The target is PTS sugar transporter subunit IIA from Ensifer.

Target sequence: MKHLANLDDSNCKEVDMLESPFFSPEEIITGLLATDVDRVLKAGSLVLAKAAGLPSEEILKAVRESEKLGSTANSAGVAIPHAFLRKLPEPLKLLILLRDPVIFNHDINVPVDVVIMLIWPTSRQNGFLPALARHSRIFRDPELLARLRAARDVTDVIVALGDHSRGTPTVRSGQGLSLR

Starting minibinder sequence: MRRKRRDKRDLEQRLLDLADALVKLGDEDAEEIKFIAKIAFNKSKKLDDEDAIEILRMAIEFFERFMRRRR

A model of the two together, with the target as the first chain:
């Protein structure tokens, strides 16, 4: 497993376990019922809009256009819809676990039930690609995905993410490391 | 501005060359490299030239760190 952006600058990158993607309870939706991609993105945009102080339609439009350029859905059932927004002051993220899978990419016709939405300020692009790479890598882990799919509530999700970052069972994870 | 557009095209080519070189190293990171390169390239097509240059530079720096580790 490689830790691209951090390995050359400090030796902490060899201990990637210290840099896990932490989601707070406000950044997690479990059991979302939606029948298509647009409804997933609309639901996520409403949540992100409150945190961003921006209209949800502005977020939805940007993420919809970005997904149209090339879907981020993969064969593991994960998608990372994302967008740059000029008025966004800080990056925001949201983990969405769908109750029923939704087809995100017609070309590969793969059902998706794990969605990570990332929105990023256009004026501060630093860190975007490392964050995208890190989330893609972590959410490729089949053991993590299995635990997320079995999660009954937000607490189960937080525990699963914490265990993944430390490789130990059922210990509370408090690490909300920034990518830069 | 015609200078920014030339700079953007130069960075696009350098990004593609770096990504190709890293993929040829043939390890587990190839899919991640392709994914990141695709995202950076797609974003650069939709951003103003100044913003596109910034994201291309970021991607190139990202991949150059990979290359240093592989040498």

All structures and binding outcomes described here are computed predictions, not measurements.

## Design 1: N42R

N42, in the binder's second helix, grazed target L69. In the N42R variant, predicted recognition of the target was poorer, and the starting design remained the parent. The variant could not be placed reliably on the target. A long, charged arginine may be hard to accommodate beside that leucine.

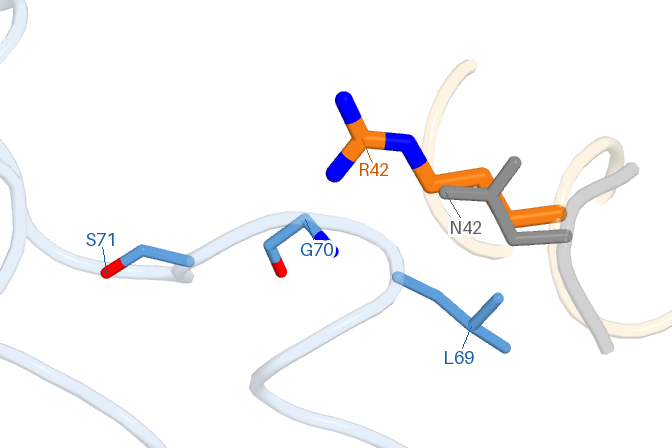
N42R near target L69, G70 and S71, with the old side chain gray, the new one orange and target residues blue. In every panel, a dashed line is a polar contact in that particular model; only those that persist from model to model count as bonds in the text.

## Design 2: E32I

E32, early in helix 2, lay against target R137 and formed salt bridges with R137 and R140. Modelling placed E32I above the parent, and it became the new parent. Isoleucine lost the salt bridges but rested against both arginines and also reached target A133. Arginine has a hydrocarbon stem beneath its charged tip, and covering those stems and the alanine was probably worth more than exposed charge pairs.

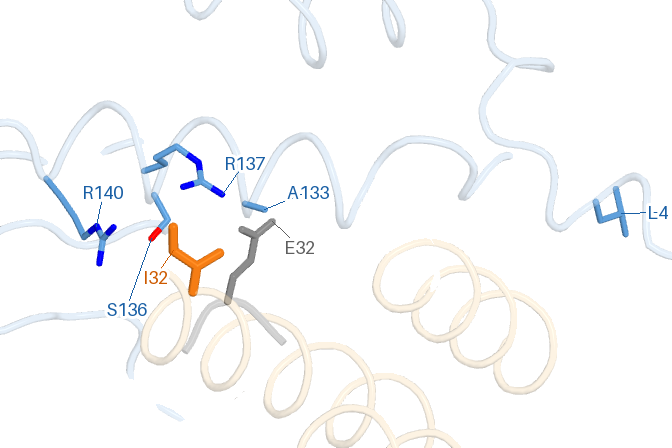
E32I with target A133, S136, R137 and R140.

## Design 3: I36F

I36, one turn along, nestled against target L129, L132 and A133. The short version for I36F was a prediction of much worse binding, so it was dropped. No dependable complex emerged. These target residues form the nonpolar face of a helix, which probably lies too close to admit a rigid aromatic ring.

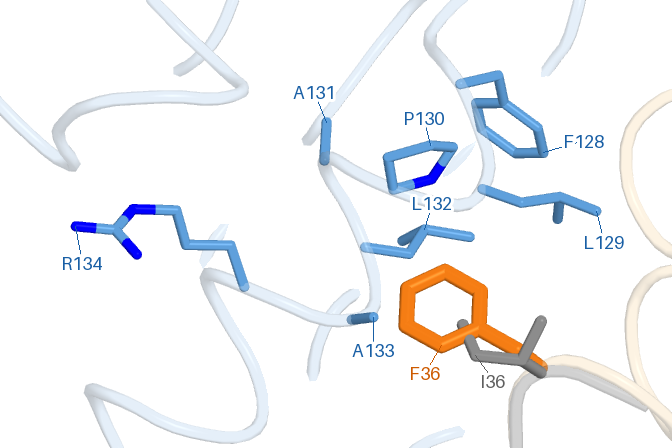
I36F overlaid on the parent's pose, with target L129, L132 and A133.

## Design 4: I32Q, A40F, N42F, E54I

In helix 2, I32 contacted target A133, R137 and R140, A40 met L129, and N42 brushed L69 and G70. In helix 3, E54 skimmed target Q125. The predicted call was sharply reduced binding, and the parent stayed. The variant's position on the target was uncertain. Phenylalanine in place of the small A40 could have caused crowding, but no substitution can be singled out.

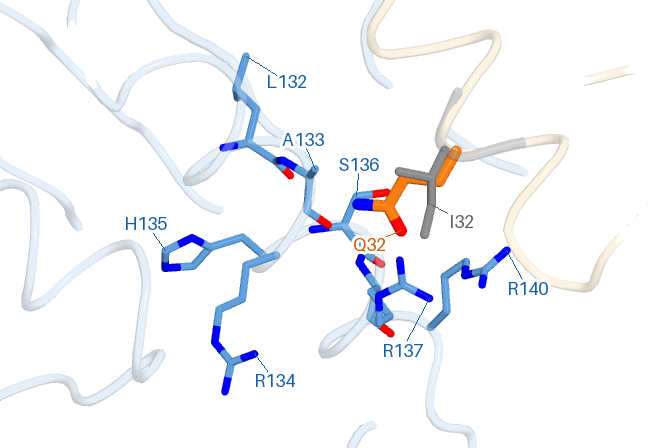
I32Q overlaid on the parent's pose, with target A133, S136, R137 and R140.

## Design 5: I36L, N42A, E54G, R57I

I36 sat against target L129, L132 and A133, while N42 lightly touched L69 and G70, and E54 lightly touched Q125. R57, in helix 3, had no lasting partner on the target. Computed binding was on par with the parent's, and the set was not kept.

L36 preserved isoleucine's contacts, and G54 still grazed target Q125. A42 and I57 stayed clear of the target, and the binder's F35 lost touch with target S136. Position 36 apparently tolerated another aliphatic residue of the same size, and the other original side chains seemed to contribute little.

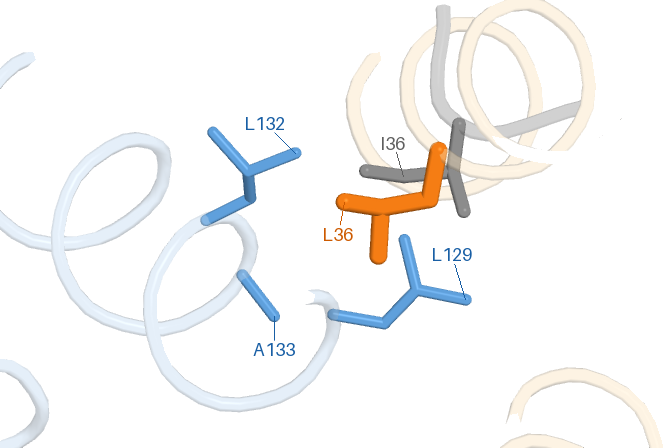
I36L with target L129, L132 and A133.

## Design 6: I39W

I39, midway along helix 2, fitted among target H82, F128 and L132. With I39W, predicted recognition was poorer, and the parent was retained. The model found no trustworthy bound arrangement. Tryptophan, the largest side chain, probably overfilled a space bounded by a target strand and helix.

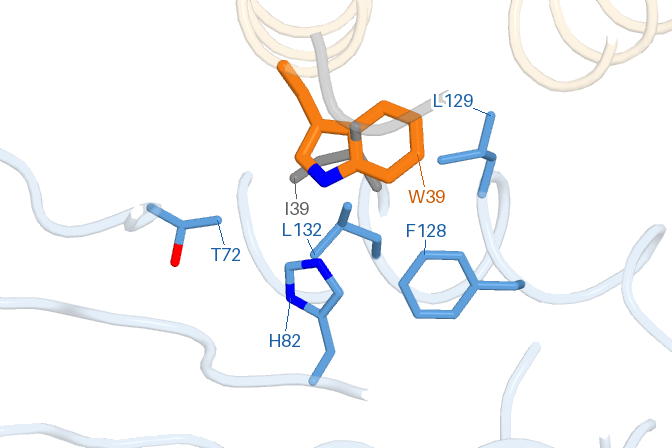
I39W with target T72, H82, F128, L129 and L132.

## Design 7: I32T, I36V, L47S, I55Y

I32 contacted target A133, R137 and R140, and I36 contacted L129, L132 and A133. L47, in the loop between helices 2 and 3, leaned on target F84. I55, in helix 3, met target F84, F128 and L129 and made a backbone hydrogen bond with Q125. Modelling put this variant level with the parent, which stayed.

T32 kept target A133 and hydrogen-bonded to R140, while V36 retained only A133. S47 left the interface, and Y55 merely brushed F128 and L129. Elsewhere, the binder's K43 traded target F84 for H82, its F62 gained L129, and its I39 lost F128. The new contacts may have offset the losses, though they do not fully explain the unchanged prediction.

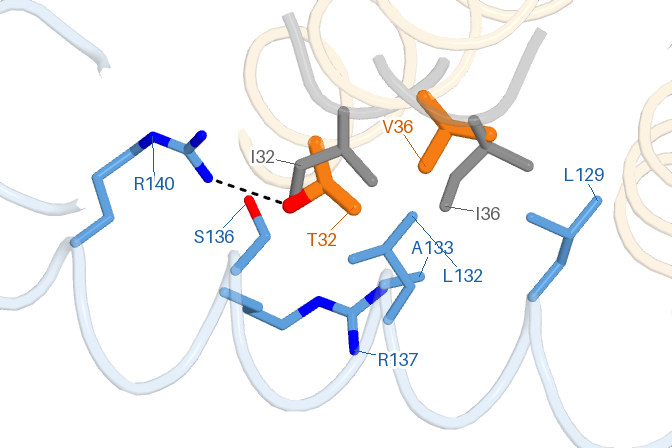
I32T and I36V with target L129, L132, A133, R137 and R140.

## Design 8: E54Q

E54 made only glancing contact with target Q125. For E54Q, the prediction was essentially no change, and it was not adopted here. Glutamine settled more fully against Q125, but neither that contact nor the loss of charge seemed to matter much at this peripheral position.

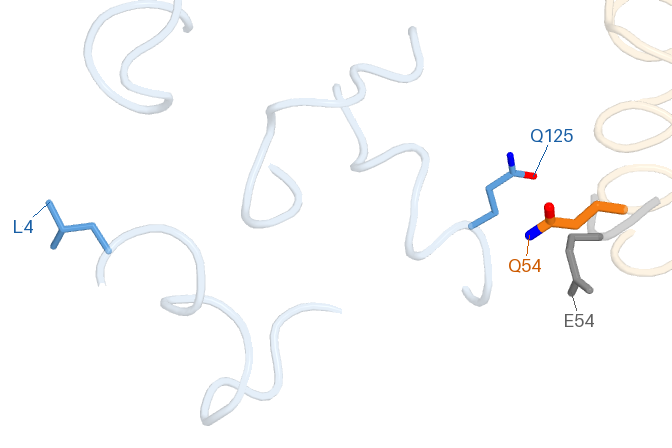
E54Q with target Q125 and L4.

## Design 9: I39V

I39 was still lodged among target H82, F128 and L132. I39V was predicted to enhance binding and became the parent. Valine kept the same partners with one carbon fewer, so the contacts alone do not explain the gain. Taken with I39W, it suggests a tight site where a compact side chain lets the helix sit more comfortably.

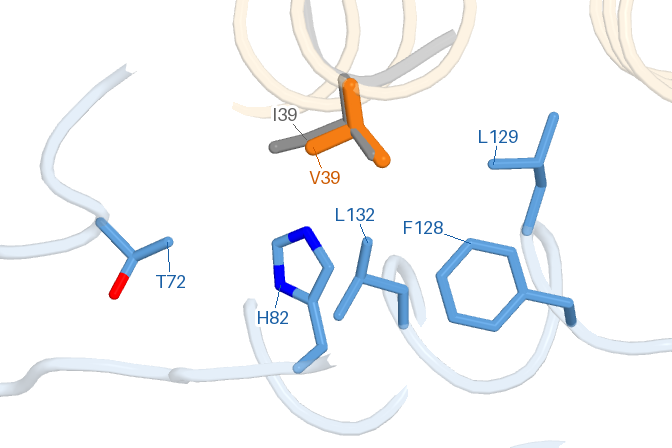
I39V with target T72, H82, F128, L129 and L132.

## Design 10: E31Y

E31, near the start of helix 2, just reached target R140. The computed binding of E31Y was weaker than the parent's, and it was discarded. Tyrosine actually made fuller contact with R140. Losing a negative charge near the target's arginines may have cost more than the ring supplied.

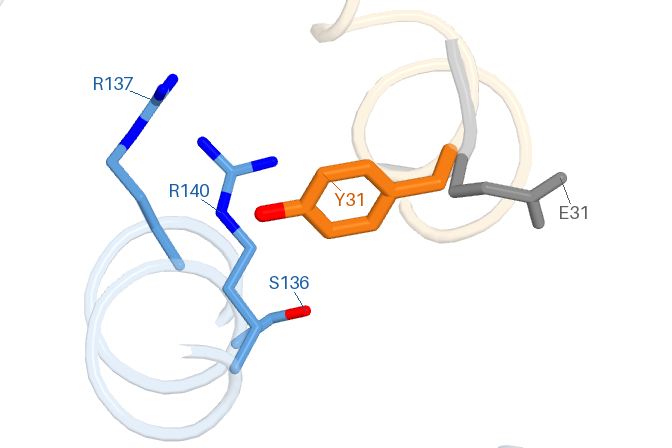
E31Y with target S136, R137 and R140.

## Design 11: L47F

The loop residue L47 rested on target F84. In the L47F variant, predicted recognition was far poorer, and leucine stayed. No reliable placement was obtained. Aromatic rings often pair well, but there was probably too little room here. Serine had been tolerated in design 7, albeit in company, suggesting that extra bulk mattered more than a lost contact.

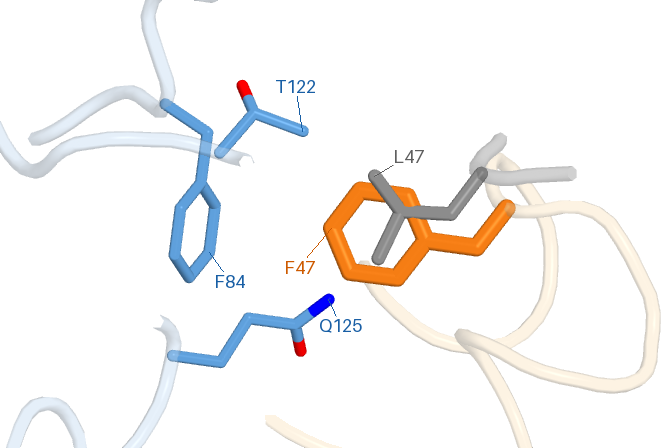
L47F with target F84, T122 and Q125.

## Design 12: A59Q

A59, in helix 3, lay at the edge of contact with target L129. Modelling placed A59Q far below the parent, so it was not kept. The complex could not be modelled with confidence. Glutamine probably forced a longer, polar group into a narrow, nonpolar space, a reminder that light contact need not mean spare room.

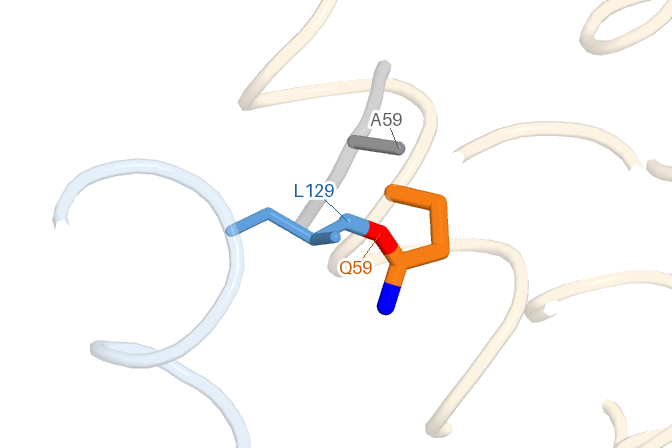
A59Q with target L129.

## Design 13: R68Y

R68, near the end of helix 3, made no consistent contact with the target. The expected effect of R68Y on binding was negligible, and the parent was unchanged. Tyrosine found no steady partner either, as would suit a position outside the interface.

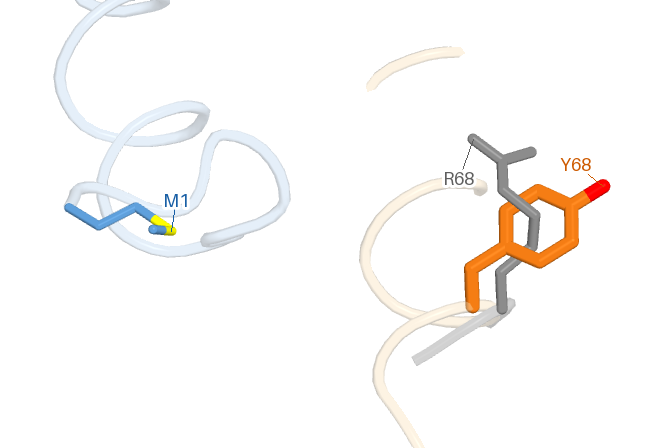
R68Y with target M1.

## Design 14: I32V, K38I, V39S, D51L

I32 lay against target A133, R137 and R140, and V39 against H82, F128 and L132. K38, in helix 2, hydrogen-bonded to the backbone of target S71, and D51, in helix 3, made a backbone hydrogen bond with Q125. The predicted call was greatly reduced binding, and the set was dropped.

No convincing complex resulted. Isoleucine cannot supply lysine's side-chain hydrogen bond, and serine would put a hydroxyl in a largely nonpolar site. Either could have contributed, as could the other substitutions.

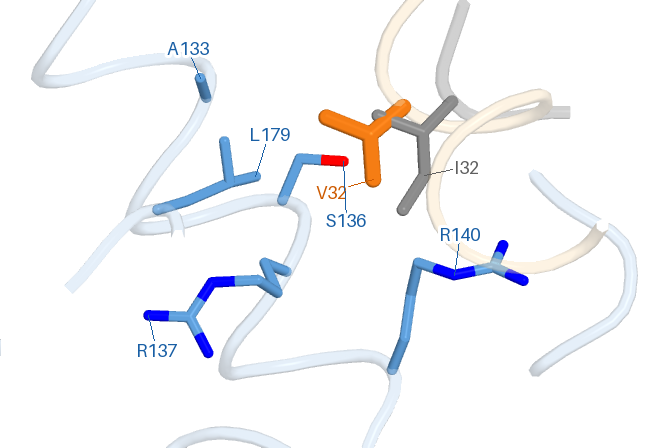
I32V with target A133, S136, R137 and R140.

## Design 15: I55L

I55 touched target F84, F128 and L129, with a backbone hydrogen bond to Q125. The computed binding of I55L was much stronger than the parent's, and it was carried forward.

Leucine kept F84, L129 and the hydrogen bond, and lay against Q125 instead of F128. The binder's K43 gained target H82 and F128, while its M58 lost L129. Leucine is the same size as isoleucine but branches farther from the backbone and suits helices better, which may have let this region settle into a closer fit.

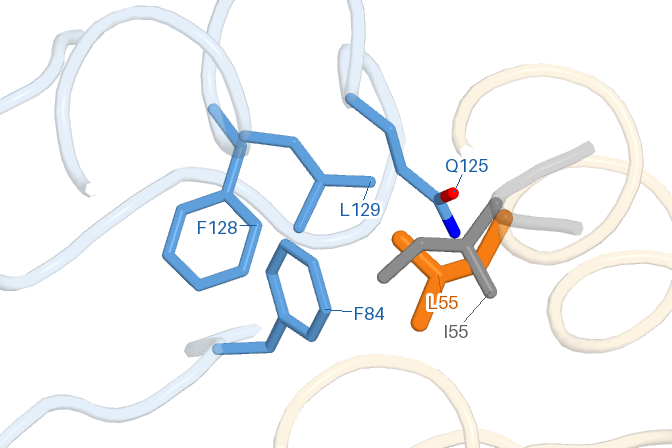
I55L with target F84, Q125, F128 and L129.

## Design 16: I36Y, K46W, L55Y, M58H

I36 contacted target L129, L132 and A133, and K46, at the end of helix 2, contacted L69. In helix 3, L55 met target F84, Q125 and L129, with its backbone bond to Q125, and M58 met Q125 and N126. Predicted recognition was far poorer with these substitutions, and the parent stayed.

W46 spread across target E65, S66 and L69, but Y36 kept only A133, Y55 lost L129 and the hydrogen bond, and H58 kept only N126. The binder's F66 gained target L179, while its I32 lost A133 and R137 and its D29 lost a salt bridge with R137. Y36 is a plausible culprit given I36F, although it was not isolated and the favorable L55 was also removed.

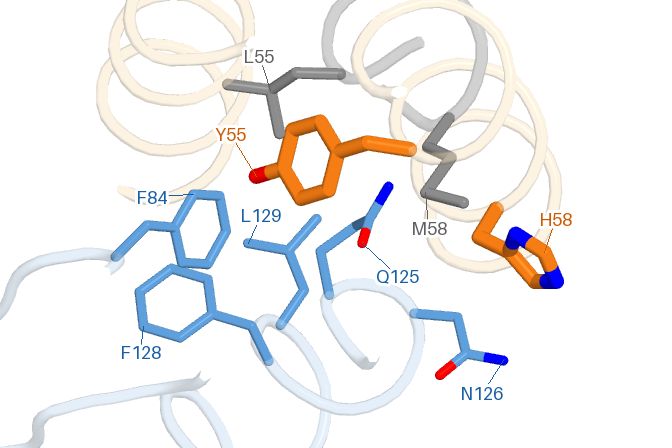
L55Y and M58H with target F84, Q125, N126, F128 and L129.

## Design 17: K43Q, K46I, E54Q, M58Y

K43, in helix 2, hydrogen-bonded to target S66 and lay against H82, F84 and F128. K46 touched target L69, E54 touched Q125, and M58 touched Q125 and N126. Modelling placed this variant above the parent, and all its substitutions were kept.

Q43 preserved everything except the F128 contact, and I46 extended to target E65 and S66 as well as L69. Q54 and Y58 kept their predecessors' partners, and the binder's D51 gained target T122. Broader nonpolar cover at position 46 may have helped, but the credit belongs to the set. E54Q alone had been neutral in an earlier parent.

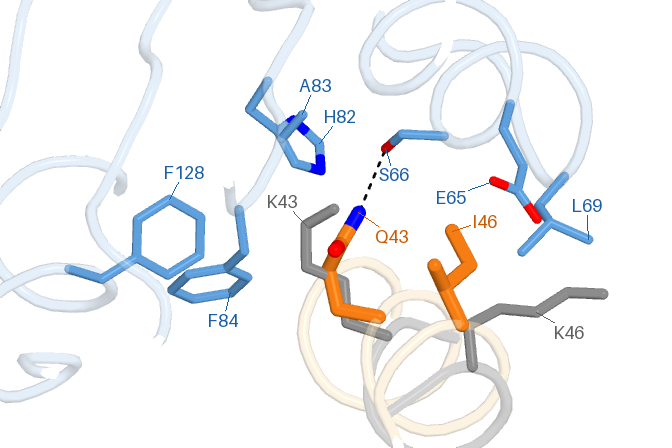
K43Q and K46I with target E65, S66, L69, H82, F84 and F128.

## What the predictions favor

Design 17 was the best overall, with a confidently modelled interface and far better predicted binding than the start. It carried E32I, I39V, K43Q, K46I, E54Q, I55L and M58Y.

Final sequence: MRRKRRDKRDLEQRLLDLADALVKLGDEDAEIIKFIAKVAFNQSKILDDEDAIQLLRYAIEFFERFMRRRR

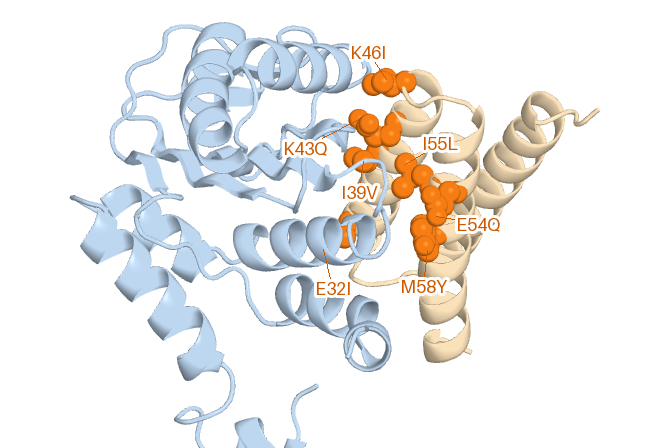
The final complex, with the target pale blue, the binder pale orange and side chains that differ from the start as orange spheres.

The predictions favor closely fitting aliphatic side chains against the target surface formed by H82, F84, F128, L129, L132 and A133. On the binder, that means isoleucine or perhaps leucine at 36, valine at 39, leucine at 47 and especially at 55, and alanine at 40 and 59. Isoleucine at 32 covers the target's arginine stems. The binder's F35 and F62 flank this core, although neither was varied.

Around the core, the best model paired binder D29 with target R137, and D48 and D51 with R86, while K38 and Q43 hydrogen-bonded to target S71 and S66. Glutamate was preferred to tyrosine at 31. Q43, I46 and Y58 were supported only as a group, and positions 54 and 68 appeared permissive.

The main thing to avoid is added bulk where the fit is already close: aromatic rings at 36, 39 or 47, glutamine at 59, and arginine at 42. The clearest predicted gains from single substitutions came from adjusting the shape of nonpolar contacts without enlarging the side chain.